# Editing a minibinder against a DUF1569 domain-containing protein

The binder covers a largely hydrophobic surface of a DUF1569 domain-containing protein from a Flavobacteriales bacterium: a helical stretch rich in aromatic and aliphatic side chains, together with nearby loops.

Target sequence: MRTLLQPSDYEYVLTRLNALKGSQTRLWGTMTVGQMLQHCRRQVEMALGEIPTKPMFPRPIQWLSKITFGYYIPWSKNLVTAPEMVAKDDVAFDAEHEQLISIISKFMESDEFHPHPIFGHLTKEDWGLIIYKHLDHHLRQFGT

Starting binder, three helices in 64 residues: DAIVEFLDSLDEDGRRAVVRALGRLFLKLFEKYYHRRKKKGDLDDETEAILYAFEEALKEGLSN

Predicted structure:
């Protein structure tokens, strides 16, 4: 499994992020590229505890979702995010691009993490897998 | 984690079969939990939309 904690996977994500243009068009869904970057940034903010979240499921269900959907089952093109991650406003591509790269760097340096509303408690290793999977999904959404 | 180590020790077909069985179990529990909360009036429209999309993502993932 690919992860932000693996240097080659991290570099691959950065290369793909740096290939995006403000004019980039999506292959599916409804987001602009700027909204996609904001959406991804908010997931990293969730990991760092910068966005408050509420658990959606009891702990046994959270564990089961993590083992299946978090680790092994691929994410569908129709995946909609938790309300805390929904893009809300007009967004500037350049600002969100810079902020996303910056908060990914902050994640890499952090040792303290917060629960995911669906998956529950996640280690840094768990978050590294989940954030990579989320970034990869949306980068593919925009053709990179 | 012992479950992850076990899953990683399986060949791809074995791992896929076990993960799909666990995914179906999760989907059944998800549907019961969702139905219970909906019956109580404990879900707003935004939450329902998220849960529906998550359920569809699970079903699609299980079909692969």
């Amino acid at each position: 499994m690919r992860t932000l904690l693996q240097p080659s996977d991290y570099e691959y994500v950065l290369t793909r992020l740096n290939a995006l243009k403000g004019s980039q068009t999506r292959l599916w869904g409804t987001m602009t590229v700027g909204q996609m970057l904001q959406h991804c940034r908010r997931q990293v903010e969730m990991a760092l505890g910068e966005i408050p979240t509420k658990p959606m499921f009891p702990r046994p269900i959270q564990w089961l979702s993590k083992i299946t959907f978090g680790y092994y089952i691929p994410w569908s093109k129709n995946l909609v995010t938790a309300p805390e991650m929904v893009a809300k406003d007009d967004v500037a591509f350049d600002a969100e691009h810079e902020q996303l790269i910056s908060i990914i760097s902050k994640f890499m340096e952090s040792d303290e993490f917060h629960p995911h509303p669906i998956f529950g408690h996640l280690t840094k290793e768990d978050w590294g897998l989940i954030i990579y999977k989320h970034l990869d999904h949306h980068l593919r959404q925009f053709g990179t | 984690d012992a479950i992850v180590e076990f899953l990683d020790s399986l060949d791809e077909d074995g791992r896929r079969a076990v993960v799909r069985a666990l995914g179906r179990l999760f989907l059944k529990l998800f549907e019961k939990y969702y139905h219970r909360r909906k019956k109580k009036g404990d879900l707003d429209d935004e939450t329902e939309a998220i849960l529906y999309a998550f359920e569809e993502a699970l079903k699609e993932g299980l079909s692969n």

Binder helix 1 meets target W63, Y71 and Y72. Helix 2 runs from target Y72 past L64 and I61 to the loop at M56, and helix 3 reaches target F69, S76, P83 and I118. Below, residues belong to the binder unless marked as the target's. All structures and effects on binding are computed estimates, untested by experiment.

1. R15L/F30I changes two helix 2 residues of the starting design, our first reference: R15 lies against target Y72, and F30 against target F57. In this variant, predicted recognition of the target is poorer. No reliable pose emerges, so the loss of favorable packing with these aromatic rings is only a possible cause.

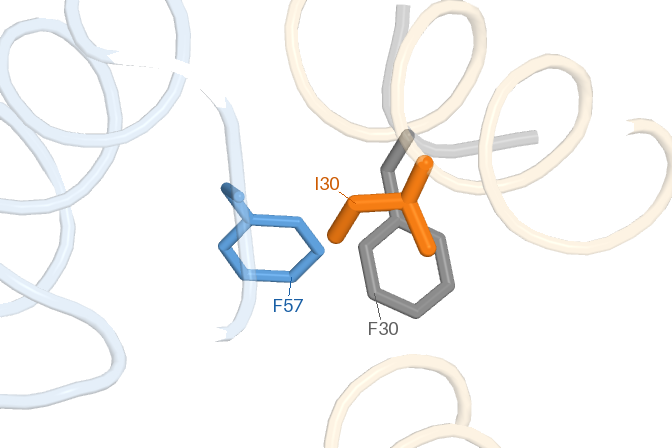
F30I beside target F57, with the old side chain gray, the new one orange and target residues blue. Each close-up shows one of several predicted models, with close polar atoms joined by dashes; the text counts only contacts that most of the models share.

2. T47L/I50K edits helix 3, where T47 has no steady target contact and I50 rests on target T81, A82 and P83. So edited, the binder is expected to bind about as strongly. K50 only grazes target E84, while F54 picks up target F57 and L79, perhaps offsetting the lost packing.

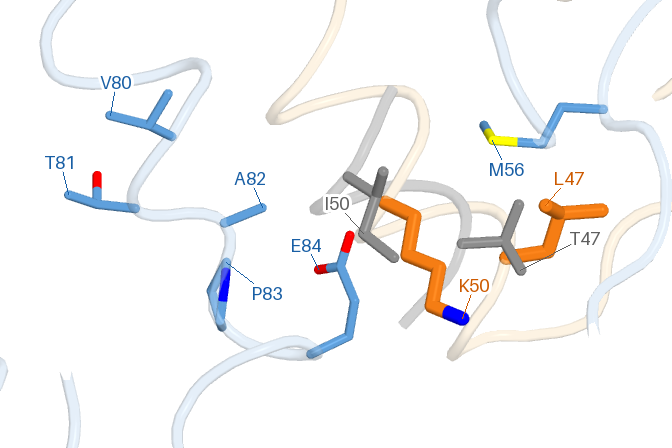
T47L/I50K near target M56 and V80 through E84.

3. A53S/E60L replaces A53, which brushes target N78 and V80, and E60, which hydrogen-bonds to target S76. If you make these helix 3 edits, predicted binding stays roughly put. S53 finds no lasting partner, and L60 touches target S76 without the hydrogen bond, suggesting that this bond adds little.

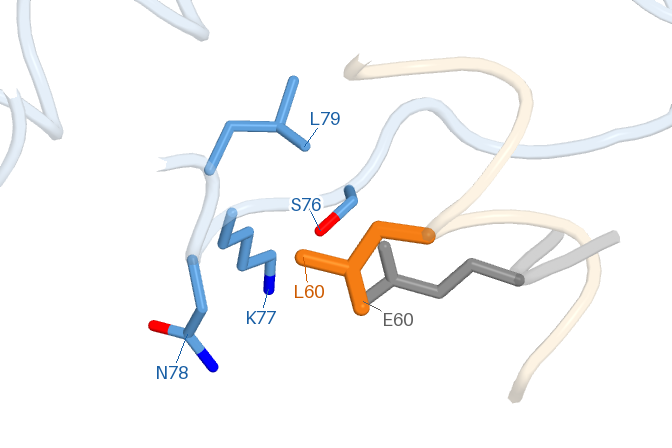
E60L beside target S76, K77, N78 and L79.

4. L22P/L25A changes two helix 2 leucines that press on target L64. Modeled recognition is poorer than in the reference. The binder cannot be placed with confidence, but proline probably disturbs the helix, and alanine offers less hydrophobic surface.

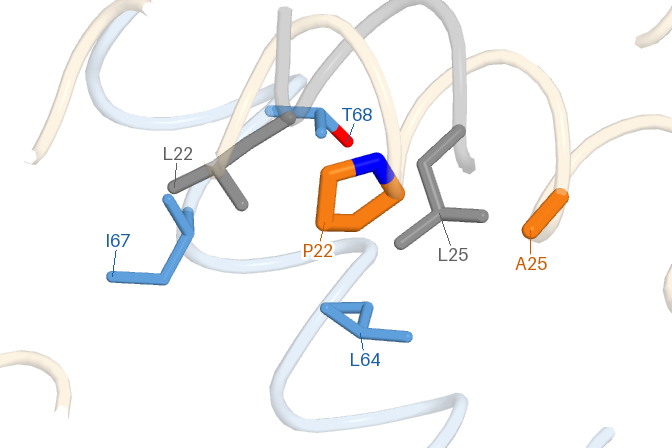
L22P/L25A facing target L64, I67 and T68.

5. L29F/F54L alters L29, on target I61, and F54, on target I118. With these edits, the binder is predicted to bind about as strongly. Both new side chains keep those partners, so either hydrophobic size seems tolerable. Elsewhere, E60 gains a hydrogen bond to target N78 and I50 leaves target P83.

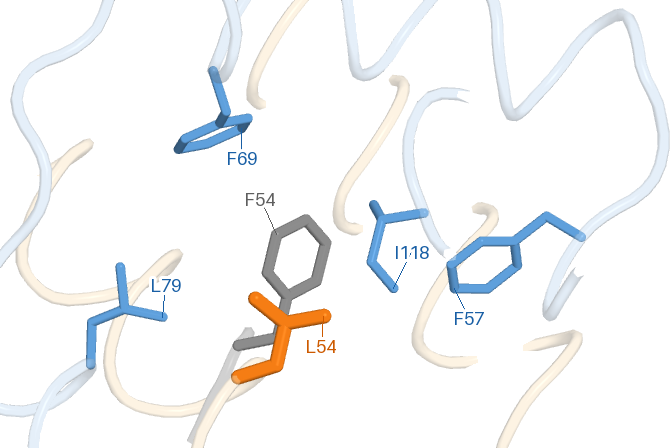
F54L among target F57, F69, L79 and I118.

6. F54L/N64D pairs the same edit opposite target I118 with one at terminal N64, which has no steady partner. Computed binding again stays about level. L54 still meets target I118, D64 stays free, and R37 gains a hydrogen bond to the backbone of target M56. The phenylalanine ring at 54 appears dispensable in this reference.

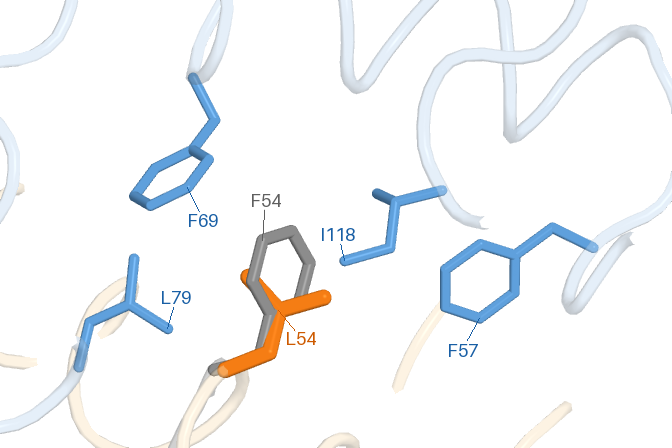
F54L with target F57, F69, L79 and I118.

7. E46A/L62H edits opposite ends of helix 3: E46 makes no lasting contact, and L62 skims target I73. Predicted recognition roughly equals the reference's. That would suit peripheral positions, but the pose is uncertain and cannot confirm the explanation.

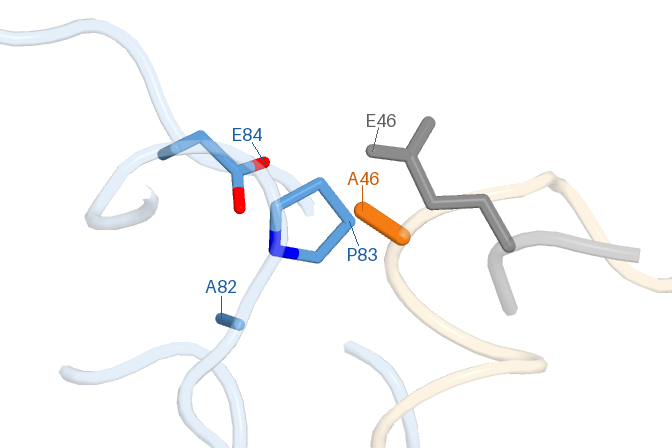
E46A, overlaid on the reference pose, near target A82, P83 and E84.

8. D8W/E46L replaces helix 1's D8, which hydrogen-bonds to target Y72, and the unengaged E46. Edited this way, the binder is expected to bind less strongly. There is no dependable pose to inspect, though bulky tryptophan cannot accept a hydrogen bond as aspartate does, which may contribute.

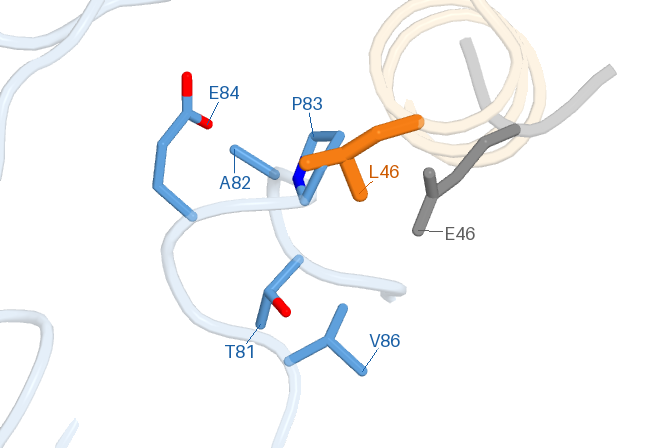
E46L, overlaid on the reference pose, near target T81 through E84 and V86.

9. F26V/L62I changes F26, which sits against target I61, L64 and S65, and L62, at the edge of target I73. If you make both edits, predicted binding hardly moves. With the pose unresolved, this is weak evidence that valine can stand in for the larger ring.

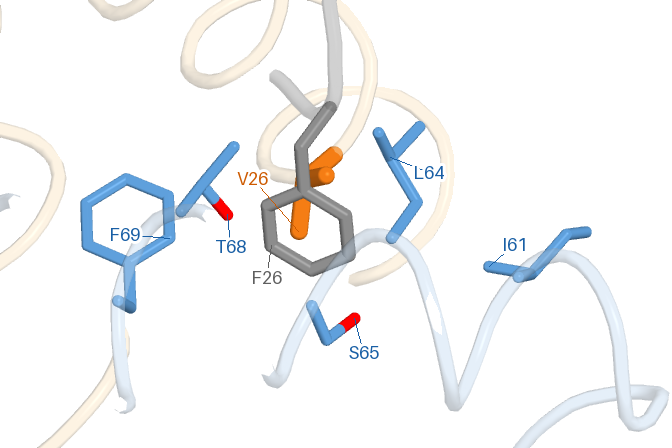
F26V facing target I61, L64, S65, T68 and F69.

10. L7M/L25D replaces leucines lying on target Y72 and L64, respectively. Computed recognition is poorer than in the reference. No trustworthy pose results. A charge beside hydrophobic target L64 is a plausible cost, although the methionine's effect cannot be separated from it.

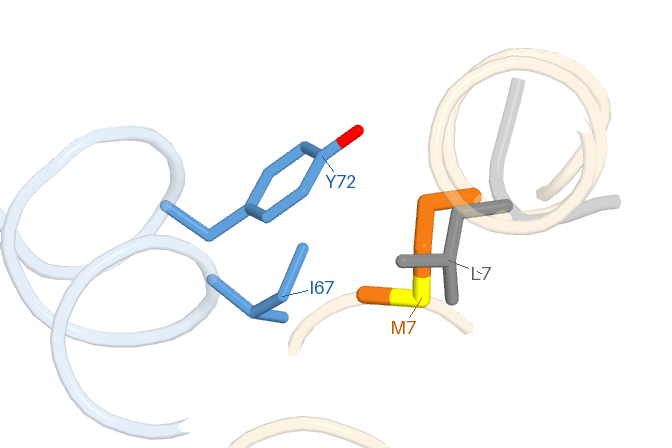
L7M beside target I67 and Y72.

11. F26L/F54Y edits F26, against target I61, L64 and S65, and F54, against target I118. This binder is predicted to bind far more strongly and becomes the reference. L26 keeps target I61 and L64, while Y54 nestles among target F57, F69 and V80 and hydrogen-bonds to target S65. D1 also gains a salt bridge with target K66, and I50 reaches target M56. The smaller leucine may make room for tyrosine's hydroxyl to satisfy a polar group amid hydrophobic neighbors, but neither edit is tested alone.

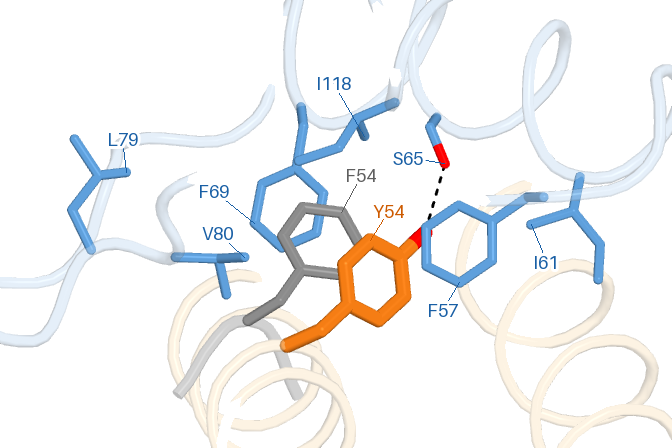
F54Y among target F57, S65, F69, V80 and I118.

12. L29I/I50F alters L29, on target I61, and I50, now on target M56 and P83. If you make these edits, modeled binding stays about the same. I29 keeps its partner, F50 spreads over target M56, F57, V80, T81 and I118, and E60 hydrogen-bonds to target S76. The contacts do not explain why broader packing brings no gain.

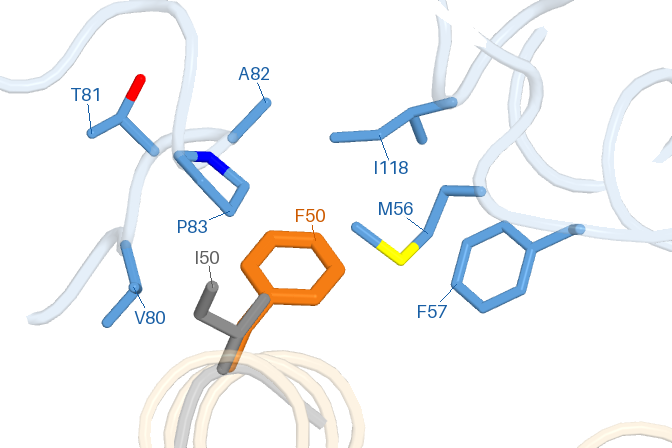
I50F among target M56, F57, V80, T81, P83 and I118.

13. L22V/F30A shortens helix 2 side chains that meet target L64 and F57, respectively. Predicted recognition is far poorer than in the reference. The binder shifts: V22 touches target L64, I67 and T68, but A30 scarcely reaches target F57. The D1 salt bridge disappears, as does Y33's hydrogen bond to the backbone of target M56. The larger side chains may have held the helix in register.

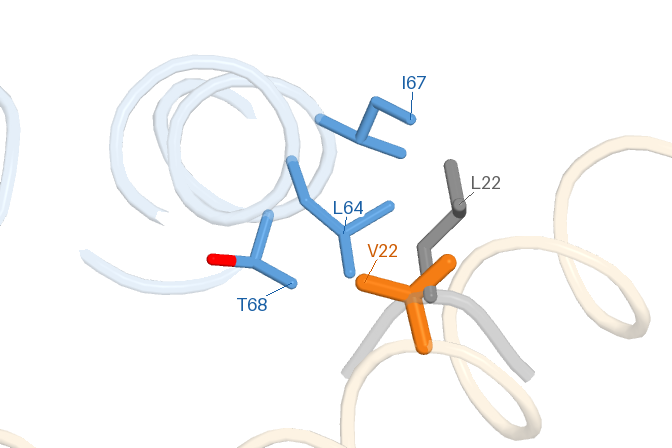
L22V near target L64, I67 and T68, with the reference binder overlaid on the variant's pose.

14. L58V/E60R changes L58, resting on target F69, and E60, beside target S76. So edited, the binder is expected to bind far less strongly. The pose moves, V58 meets target Y72 instead, and R60 only brushes target S76 and L79. V4 loses its backbone hydrogen bond to target Y72. Valine may be too short to hold target F69, though the charge reversal could also matter.

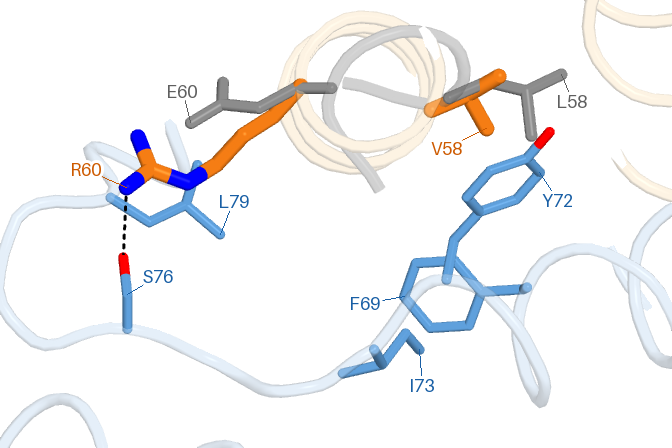
L58V/E60R near target F69, Y72, I73, S76 and L79.

15. L7F/Y33V replaces L7, on target Y72, and Y33, which covers target F57, P58 and I61 and bonds to the target M56 backbone. If you make these edits, predicted binding drops sharply. The pose is too uncertain to read. Valine lacks tyrosine's reach and hydroxyl, and phenylalanine might crowd target Y72.

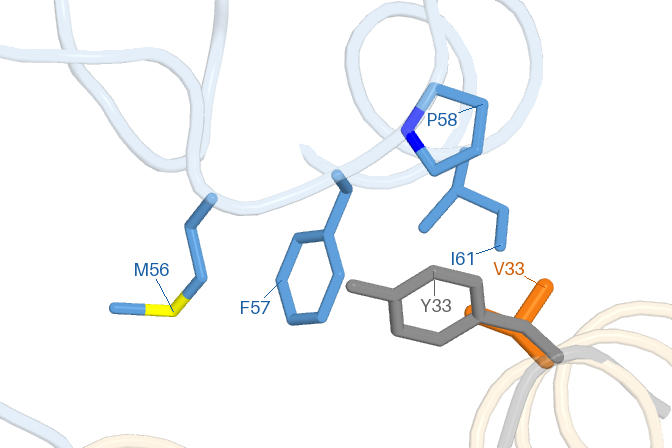
Y33V, overlaid on the reference pose, beside target M56, F57, P58 and I61.

16. L26V/L51F edits L26, on target I61 and L64, and L51, on target F57. Modeled recognition is far poorer than in the reference. In a displaced pose, V26 meets target L64, S65 and F69, and F51 meets target M56. The polar links from D1, V4 and Y33 are lost. Since valine at 26 seems tolerated in trial 9, with some doubt, the cost may lie in the bulk of F51 or in the new setting beside Y54.

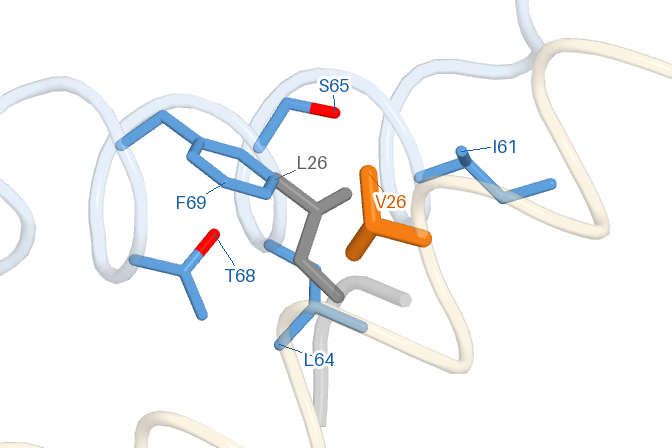
L26V facing target I61, L64, S65, T68 and F69.

17. A57M/L58I changes helix 3 neighbors that both touch target F69. With these edits, the binder is predicted to bind more strongly, and it becomes the reference. Both keep target F69, and M57 extends to target L79 and V80. Nearby packing rearranges: L26 gains target F69, Y54 trades it for target I118, and F30 takes over target I61 from L29. Flexible methionine plausibly fills space that alanine leaves open, though I58 may contribute too.

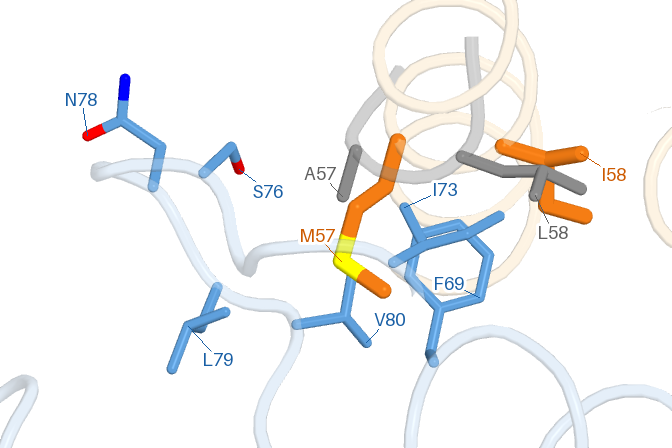
A57M/L58I near target F69, I73, L79 and V80.

The best design overall carries F26L/F54Y/A57M/L58I. Its interface is modeled confidently, and it is predicted to bind far better than the start.

Final sequence: DAIVEFLDSLDEDGRRAVVRALGRLLLKLFEKYYHRRKKKGDLDDETEAILYAYEEMIKEGLSN

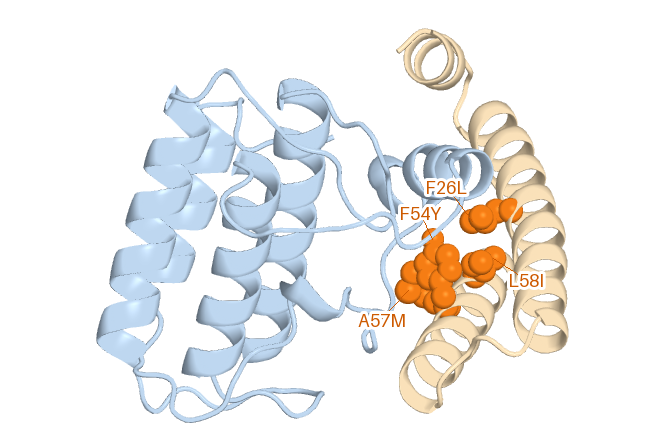
The final complex, with the target pale blue, the binder pale orange and the F26L/F54Y/A57M/L58I side chains as orange spheres.

For this target, the predictions favor a closely fitted hydrophobic face with a few well-placed polar groups. At its center, they favor leucine at 26 together with tyrosine at 54, whose hydroxyl meets target S65, and methionine at 57 together with isoleucine at 58 over target F69 and the adjoining loop. They support keeping L22 and L25 on target L64, F30 and L51 on target F57, Y33 at the target M56 backbone, and L7, D8 and R15 around target Y72.

Because the edits come in pairs, warnings about single positions are tentative. The predictions disfavor variants that shrink 22, 25, 30, 33 or 58, put larger aromatics at 7, 8 or 51, or bring proline or charge opposite target L64. Positions 29, 47, 50, 53 and 64 appear more tolerant, but their edits bring no predicted gain, even where they add contacts.